Engineer: The target is orotate phosphoribosyltransferase from a Crocinitomicaceae bacterium, possibly one domain of it: MTEITSNKAQVNAPINEVFIFLTDMNNYELLLPKDNISQFKASDDSFSCKIENTYTISLKNNGTQSNTDISLISNNDSPLRFTLDVKLEETDNNSTSVQLFCHADLNPFLKMMAMKPLQNLFNYMANRLEKVFPDN

The starting minibinder is: NEEEEEEFEEAAEEFQDFAEKHSDPRDALYFIPLFLKEIERIKQFRSGGGELSEEEMAKILRRMIERFRKYRKAEEN

What is the site like?

Analyst: It is largely hydrophobic, combining the target's helical stretch from Phe109 to Tyr124, strand residues including Ile51 and Tyr55, and loops around Pro33 and Pro79. The binder meets it with three helices. All structures and binding outcomes here are a model's predictions, not measurements.

Engineer: Each step modifies the baseline, the best binder so far. What do R26K, Y30M, F31L and K43R do in helix 2?

Analyst: Predicted binding is much weaker. Arg43 adds a hydrogen bond to the backbone of target Ser78, but Leu31 loses the phenylalanine's contacts with target Met113 and Ala114, which may matter more.

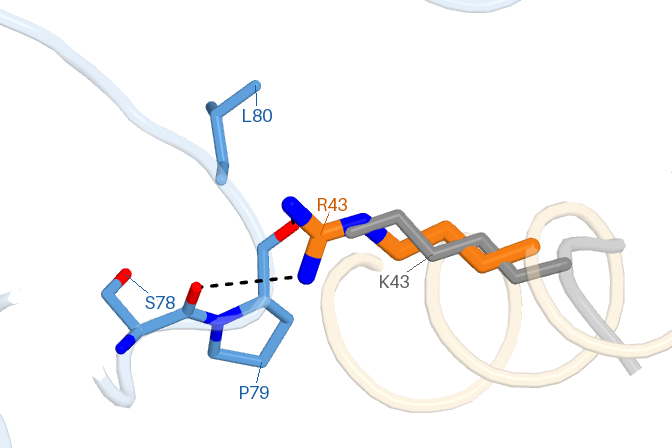
K43R beside target Ser78, Pro79 and Leu80, with the old side chain gray, the new orange and the target blue. These views use one predicted model apiece and draw its polar contacts as dashes; the text follows the consensus of the predictions, so the two can differ.

Engineer: What about S23D, in a loop, with L36F?

Analyst: Predicted binding is about the same. Phe36 keeps target Tyr55 and Pro79 and adds Leu80, while Asp23, like the serine, only grazes target Asn120. Neither substitution is kept.

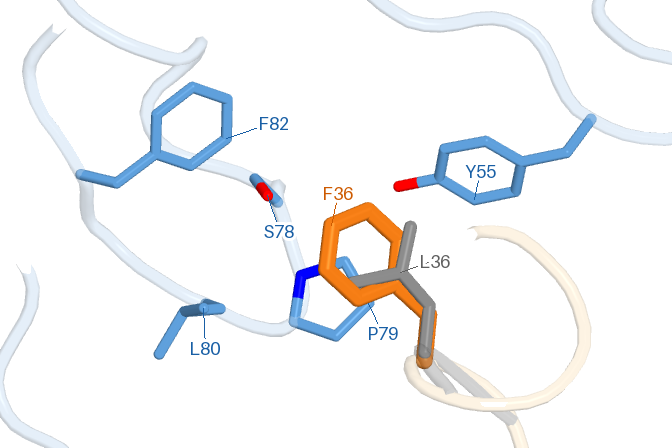
L36F among target Tyr55, Pro79 and Leu80.

Engineer: And E20D in helix 1, with L52V in a loop?

Analyst: That design is less likely to bind, by the model. Asp20 forms a salt bridge with target Lys116, but Val52 and binder Ile60 both lose target Phe109. The charge pair apparently cannot offset the lost packing.

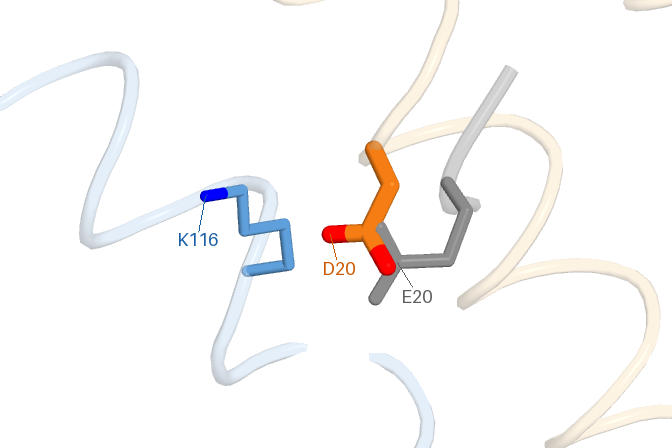
E20D beside target Lys116.

Engineer: How do F31Y and L36V fare?

Analyst: Predicted binding is far weaker, with no reliable placement of the binder. Adding a hydroxyl near target Met113 or shortening the side chain against target Tyr55 could be responsible.

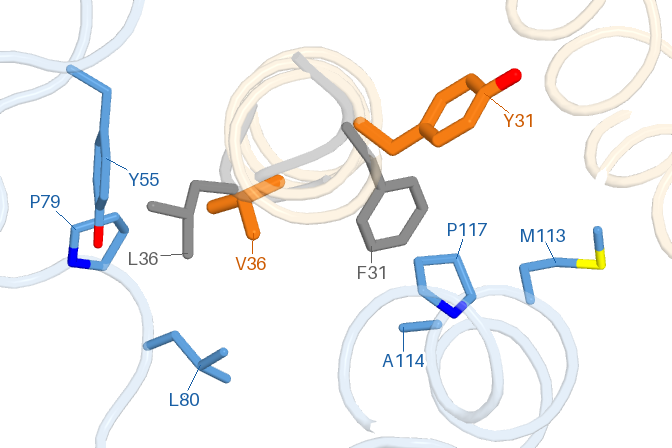
L36V and F31Y with target Tyr55, Pro79, Met113 and Pro117.

Engineer: What happens with I32V and, in helix 3, I60D?

Analyst: By the model, binding is much less likely. The shorter Val32 scarcely reaches target Leu118, and Asp60 gives up target Phe109 and Met113, hydrophobic partners that probably suit a carboxylate poorly.

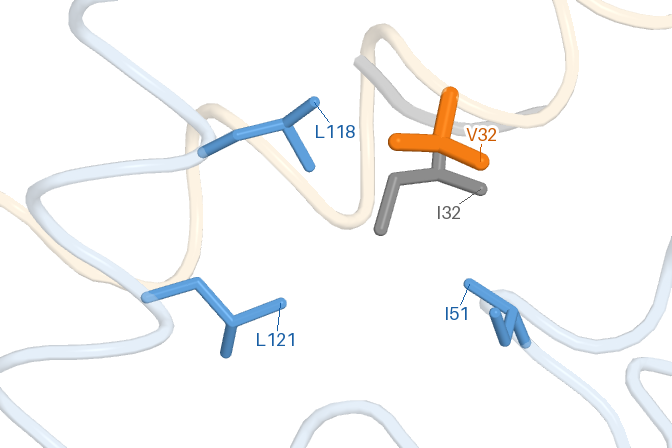
I32V near target Ile51, Leu118 and Leu121.

Engineer: And S23Y with A28R?

Analyst: Predicted binding is much weaker, and the complex is too uncertain to read. In the baseline, Ala28 sits against target Pro117, where arginine may not fit.

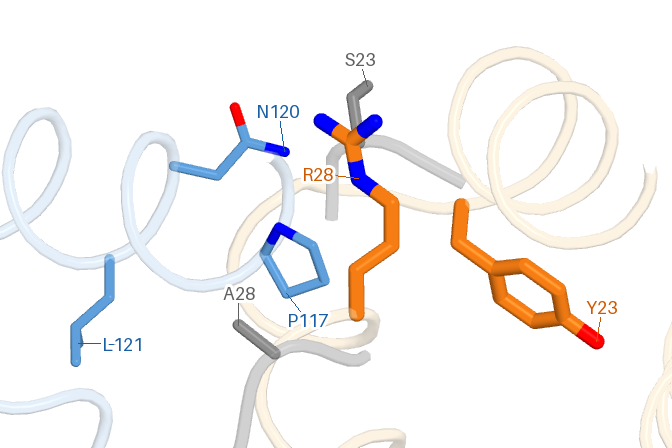
A28R and S23Y near target Pro117, Asn120 and Leu121.

Engineer: What about F15Y, L29Y, F31V and K43Y?

Analyst: The model makes this less likely to bind. Tyr15 and Tyr29 gain hydrogen bonds, but position 29 loses target Asn36, Ile51 and Leu121, and Val31 retains only target Pro117. Tyr43 trades a hydrogen bond to target Pro79 for packing.

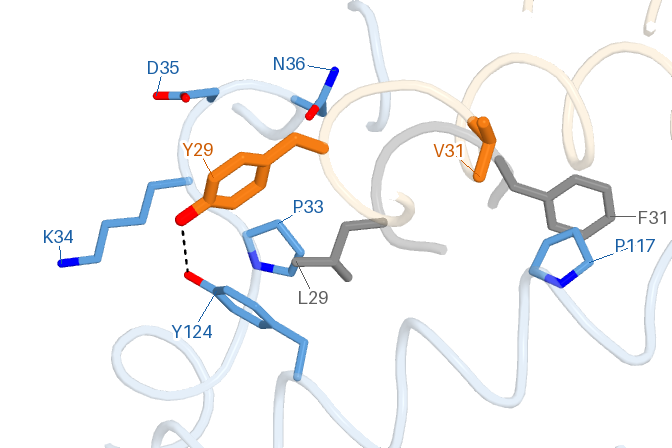
L29Y and F31V near target Pro33, Pro117 and Tyr124, with the old binder laid onto the new pose.

Engineer: What do R26Q and F31M give?

Analyst: Weaker predicted binding. Gln26 preserves the contact with target Asn36, whereas Met31 loses target Met113 and Ala114 and only brushes Pro117. A flexible chain may replace the flat ring poorly.

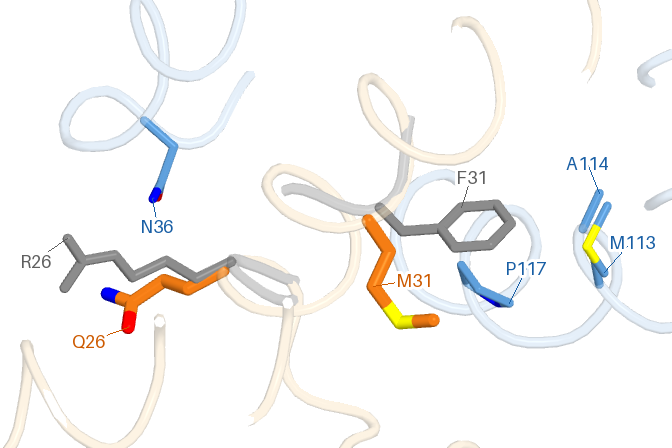
R26Q and F31M with target Asn36, Met113, Ala114 and Pro117.

Engineer: How about F8K, Q16M, K37R and I60V?

Analyst: Binding is less likely, by the model. Lys8 and Met16 still meet target Phe109 and Met112 respectively, and Arg37 has no consistent partner. Val60 loses target Phe109 and Met113, suggesting that isoleucine's extra carbon matters.

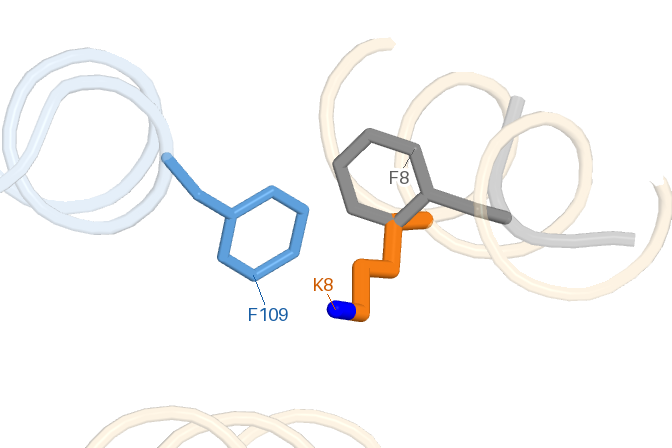
F8K beside target Phe109.

Engineer: And F15L, E20A, F31A and L36R?

Analyst: Predicted binding is far weaker, and no dependable arrangement emerges. Two rings that lie against target Met113 disappear, and a charge replaces the leucine against target Tyr55 and Pro79. Any of these could hurt.

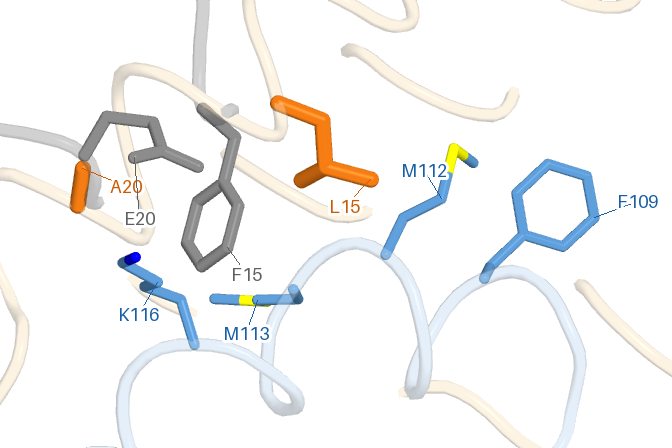
F15L and E20A near target Phe109, Met112, Met113 and Lys116.

Engineer: Suppose F15L comes with R26E, Y30M and I39L instead?

Analyst: This too is much less likely to bind, by the model. The baseline's Ile39 fits against target Pro79, Leu80 and Leu110, but the new contacts are too uncertain to explain the result.

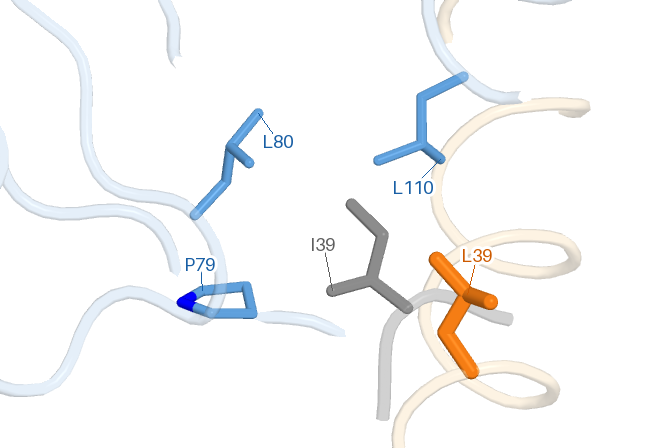
I39L beside target Pro79, Leu80 and Leu110.

Engineer: What of A28I, Y30D, I32V and F35Y, all in helix 2?

Analyst: Predicted binding is much weaker, with the binder's position unresolved. Ala28, Ile32 and Phe35 all face the target's helical stretch in the baseline, so reshaping them together may spoil the fit.

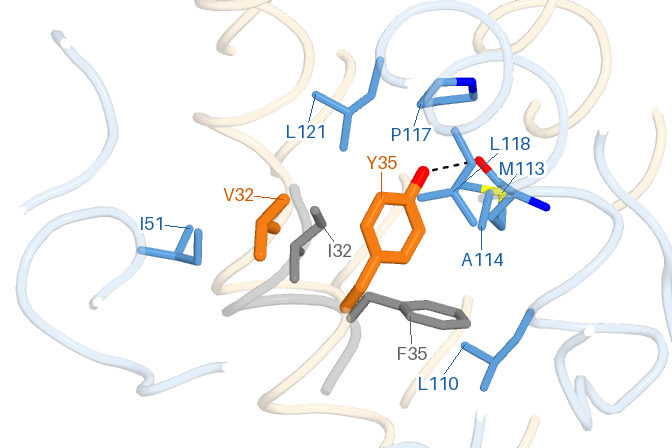
F35Y and I32V with target Leu110, Met113, Ala114 and Leu118.

Engineer: And L29M with P33K?

Analyst: Predicted binding is stronger, and this becomes the baseline. Met29 keeps target Pro33, Asn36, Ile51 and Leu121. Binder Lys33 retains target Tyr55 and exchanges Ile51 for Glu52 and Thr54, while binder Glu20 gains a salt bridge with target Lys116. Longer reach or removing a mid-helix proline may help, though neither substitution is isolated.

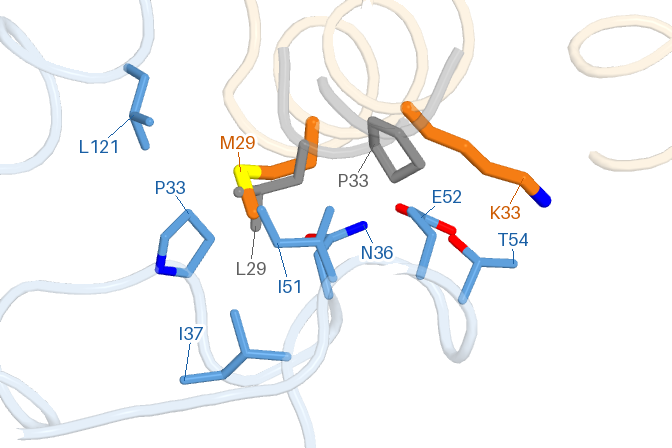
L29M and P33K with target Pro33, Ile51, Glu52 and Thr54.

Engineer: From there, what do L36F and I60F do?

Analyst: They make binding much less likely, by the model. Phe36 adds target Ile57, but Phe60 loses target Met113. Since L36F appears in an earlier neutral step, suspicion leans toward the ring at 60.

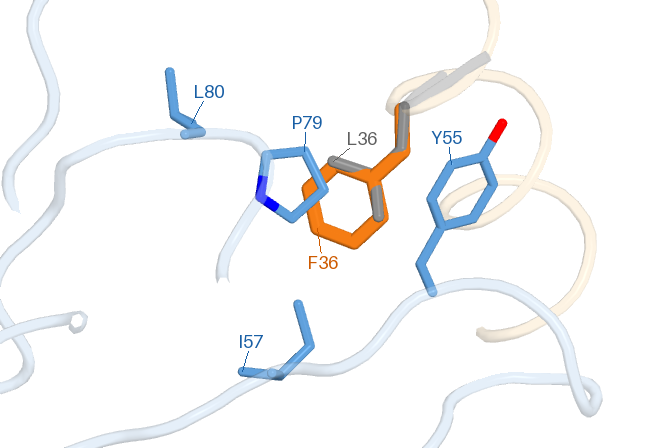
L36F among target Tyr55, Ile57, Pro79 and Leu80.

Engineer: How do P25I and M64Y fare?

Analyst: Predicted binding is weaker. Ile25, early in helix 2, adds target Leu121, and Tyr64 in helix 3 keeps target Met113. Arg26 loses target Asn36 and Lys33 loses target Thr54, but the contacts offer no clear cause.

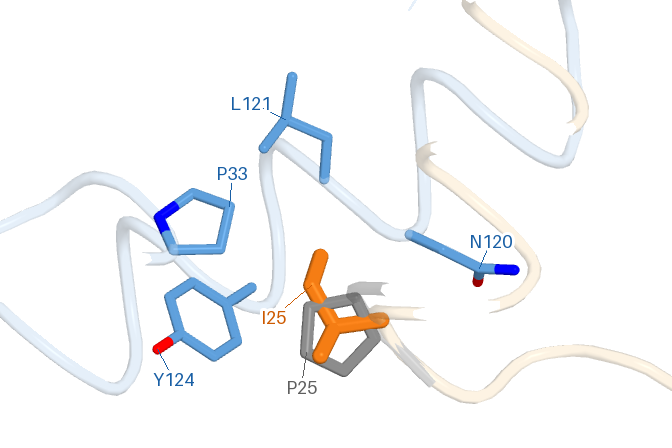
P25I near target Pro33, Leu121 and Tyr124.

Engineer: What about F15H and I32M?

Analyst: The design is far less likely to bind, by the model. Ile32 now spans target Pro117, Leu118 and Leu121, while Met32 holds only Leu118. His15 hydrogen-bonds to the backbone of target Met113 but loses Met112. Both substitutions reduce hydrophobic packing, a plausible cause.

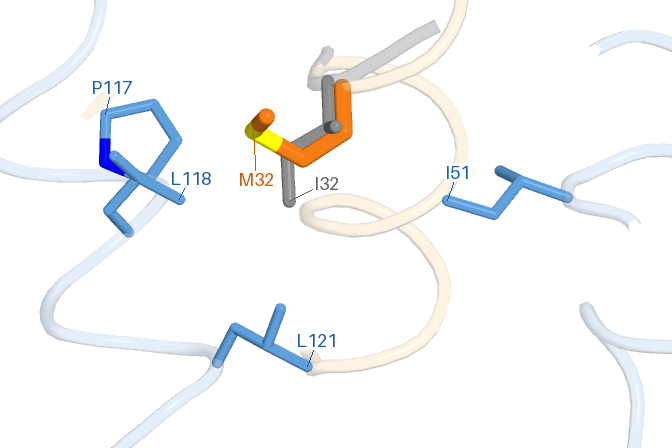
I32M among target Ile51, Pro117, Leu118 and Leu121.

Engineer: And F15Y, M29I, K33M and F35L?

Analyst: Predicted binding is essentially unchanged, so the baseline stays. Tyr15 adds a hydrogen bond to the backbone of target Met113, and Ile29 and Met33 keep their predecessors' partners. Leu35 loses target Leu80 and Leu110, so gains and losses may cancel.

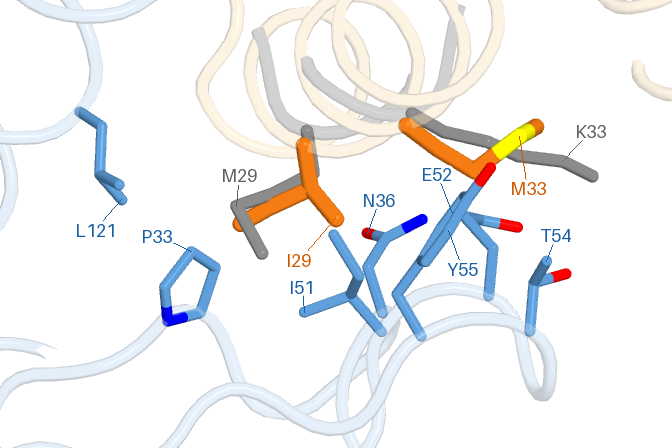
M29I and K33M with target Ile51, Glu52, Thr54 and Tyr55.

Engineer: What follows from F31Y and L61Y?

Analyst: Much weaker predicted binding. Both keep their partners, and Tyr61 even hydrogen-bonds to the backbone of target Phe109. However, Ile60 loses that residue and Glu20 loses its salt bridge, so the tyrosines may disturb the surrounding fit.

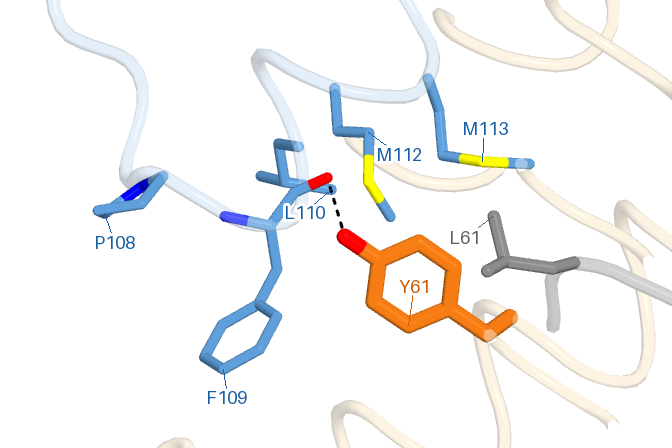
L61Y beside target Phe109, Met112 and Met113.

Engineer: And P25I, A28S, S47A and G49N?

Analyst: This is more likely to bind, by the model, and all four are kept. Ile25 again adds target Leu121. Ser28 keeps target Pro117 and hydrogen-bonds to target Asn120, as does the backbone of binder Ser23. Ala47 and Asn49 make no lasting contact. Because P25I also appears in a losing step, the new hydrogen bonds are a tempting explanation, though unproven.

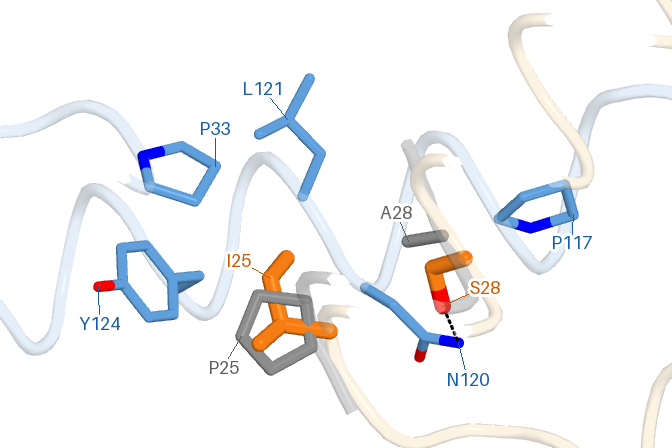
P25I and A28S with target Pro117, Asn120, Leu121 and Tyr124.

Engineer: Which design is best overall?

Analyst: That one, carrying P25I, A28S, L29M, P33K, S47A and G49N. Its predicted binding is far stronger than the starting design's, with a confidently modelled interface: NEEEEEEFEEAAEEFQDFAEKHSDIRDSMYFIKLFLKEIERIKQFRAGNGELSEEEMAKILRRMIERFRKYRKAEEN

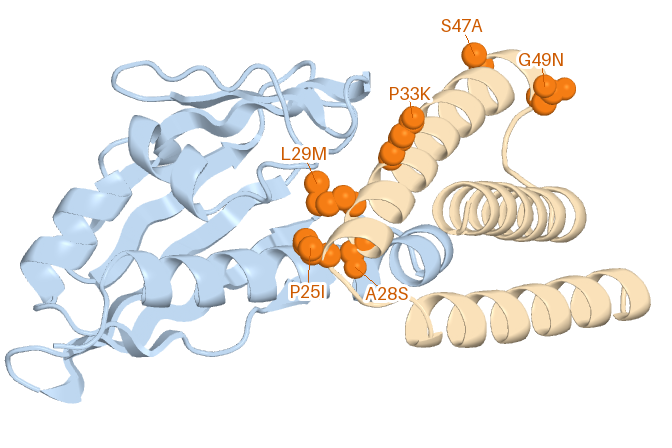
The final complex, with the target pale blue, the binder pale orange and substituted side chains as orange spheres.

Engineer: So what does this target want from a binder?

Analyst: The predictions favor closely fitted hydrophobic side chains. Binder Phe8, Phe15, Met57, Ile60, Leu61 and Met64 gather around target Phe109 and Met113. Along helix 2, Ile25, Met29, Phe31, Ile32 and Phe35 follow the target's helical stretch, while Leu36 and Ile39 cover its Pro79 loop. The improved designs also suggest a small hydrogen-bonding residue at 28, facing target Asn120, and a long side chain at 33, not necessarily charged, reaching target Glu52 and Tyr55.

The predictions argue against replacing Phe31, Ile32 or Ile60, or putting bulk at 28. Every such step weakens predicted binding, though always alongside other substitutions. They also discourage trading hydrophobic packing for an extra hydrogen bond or salt bridge.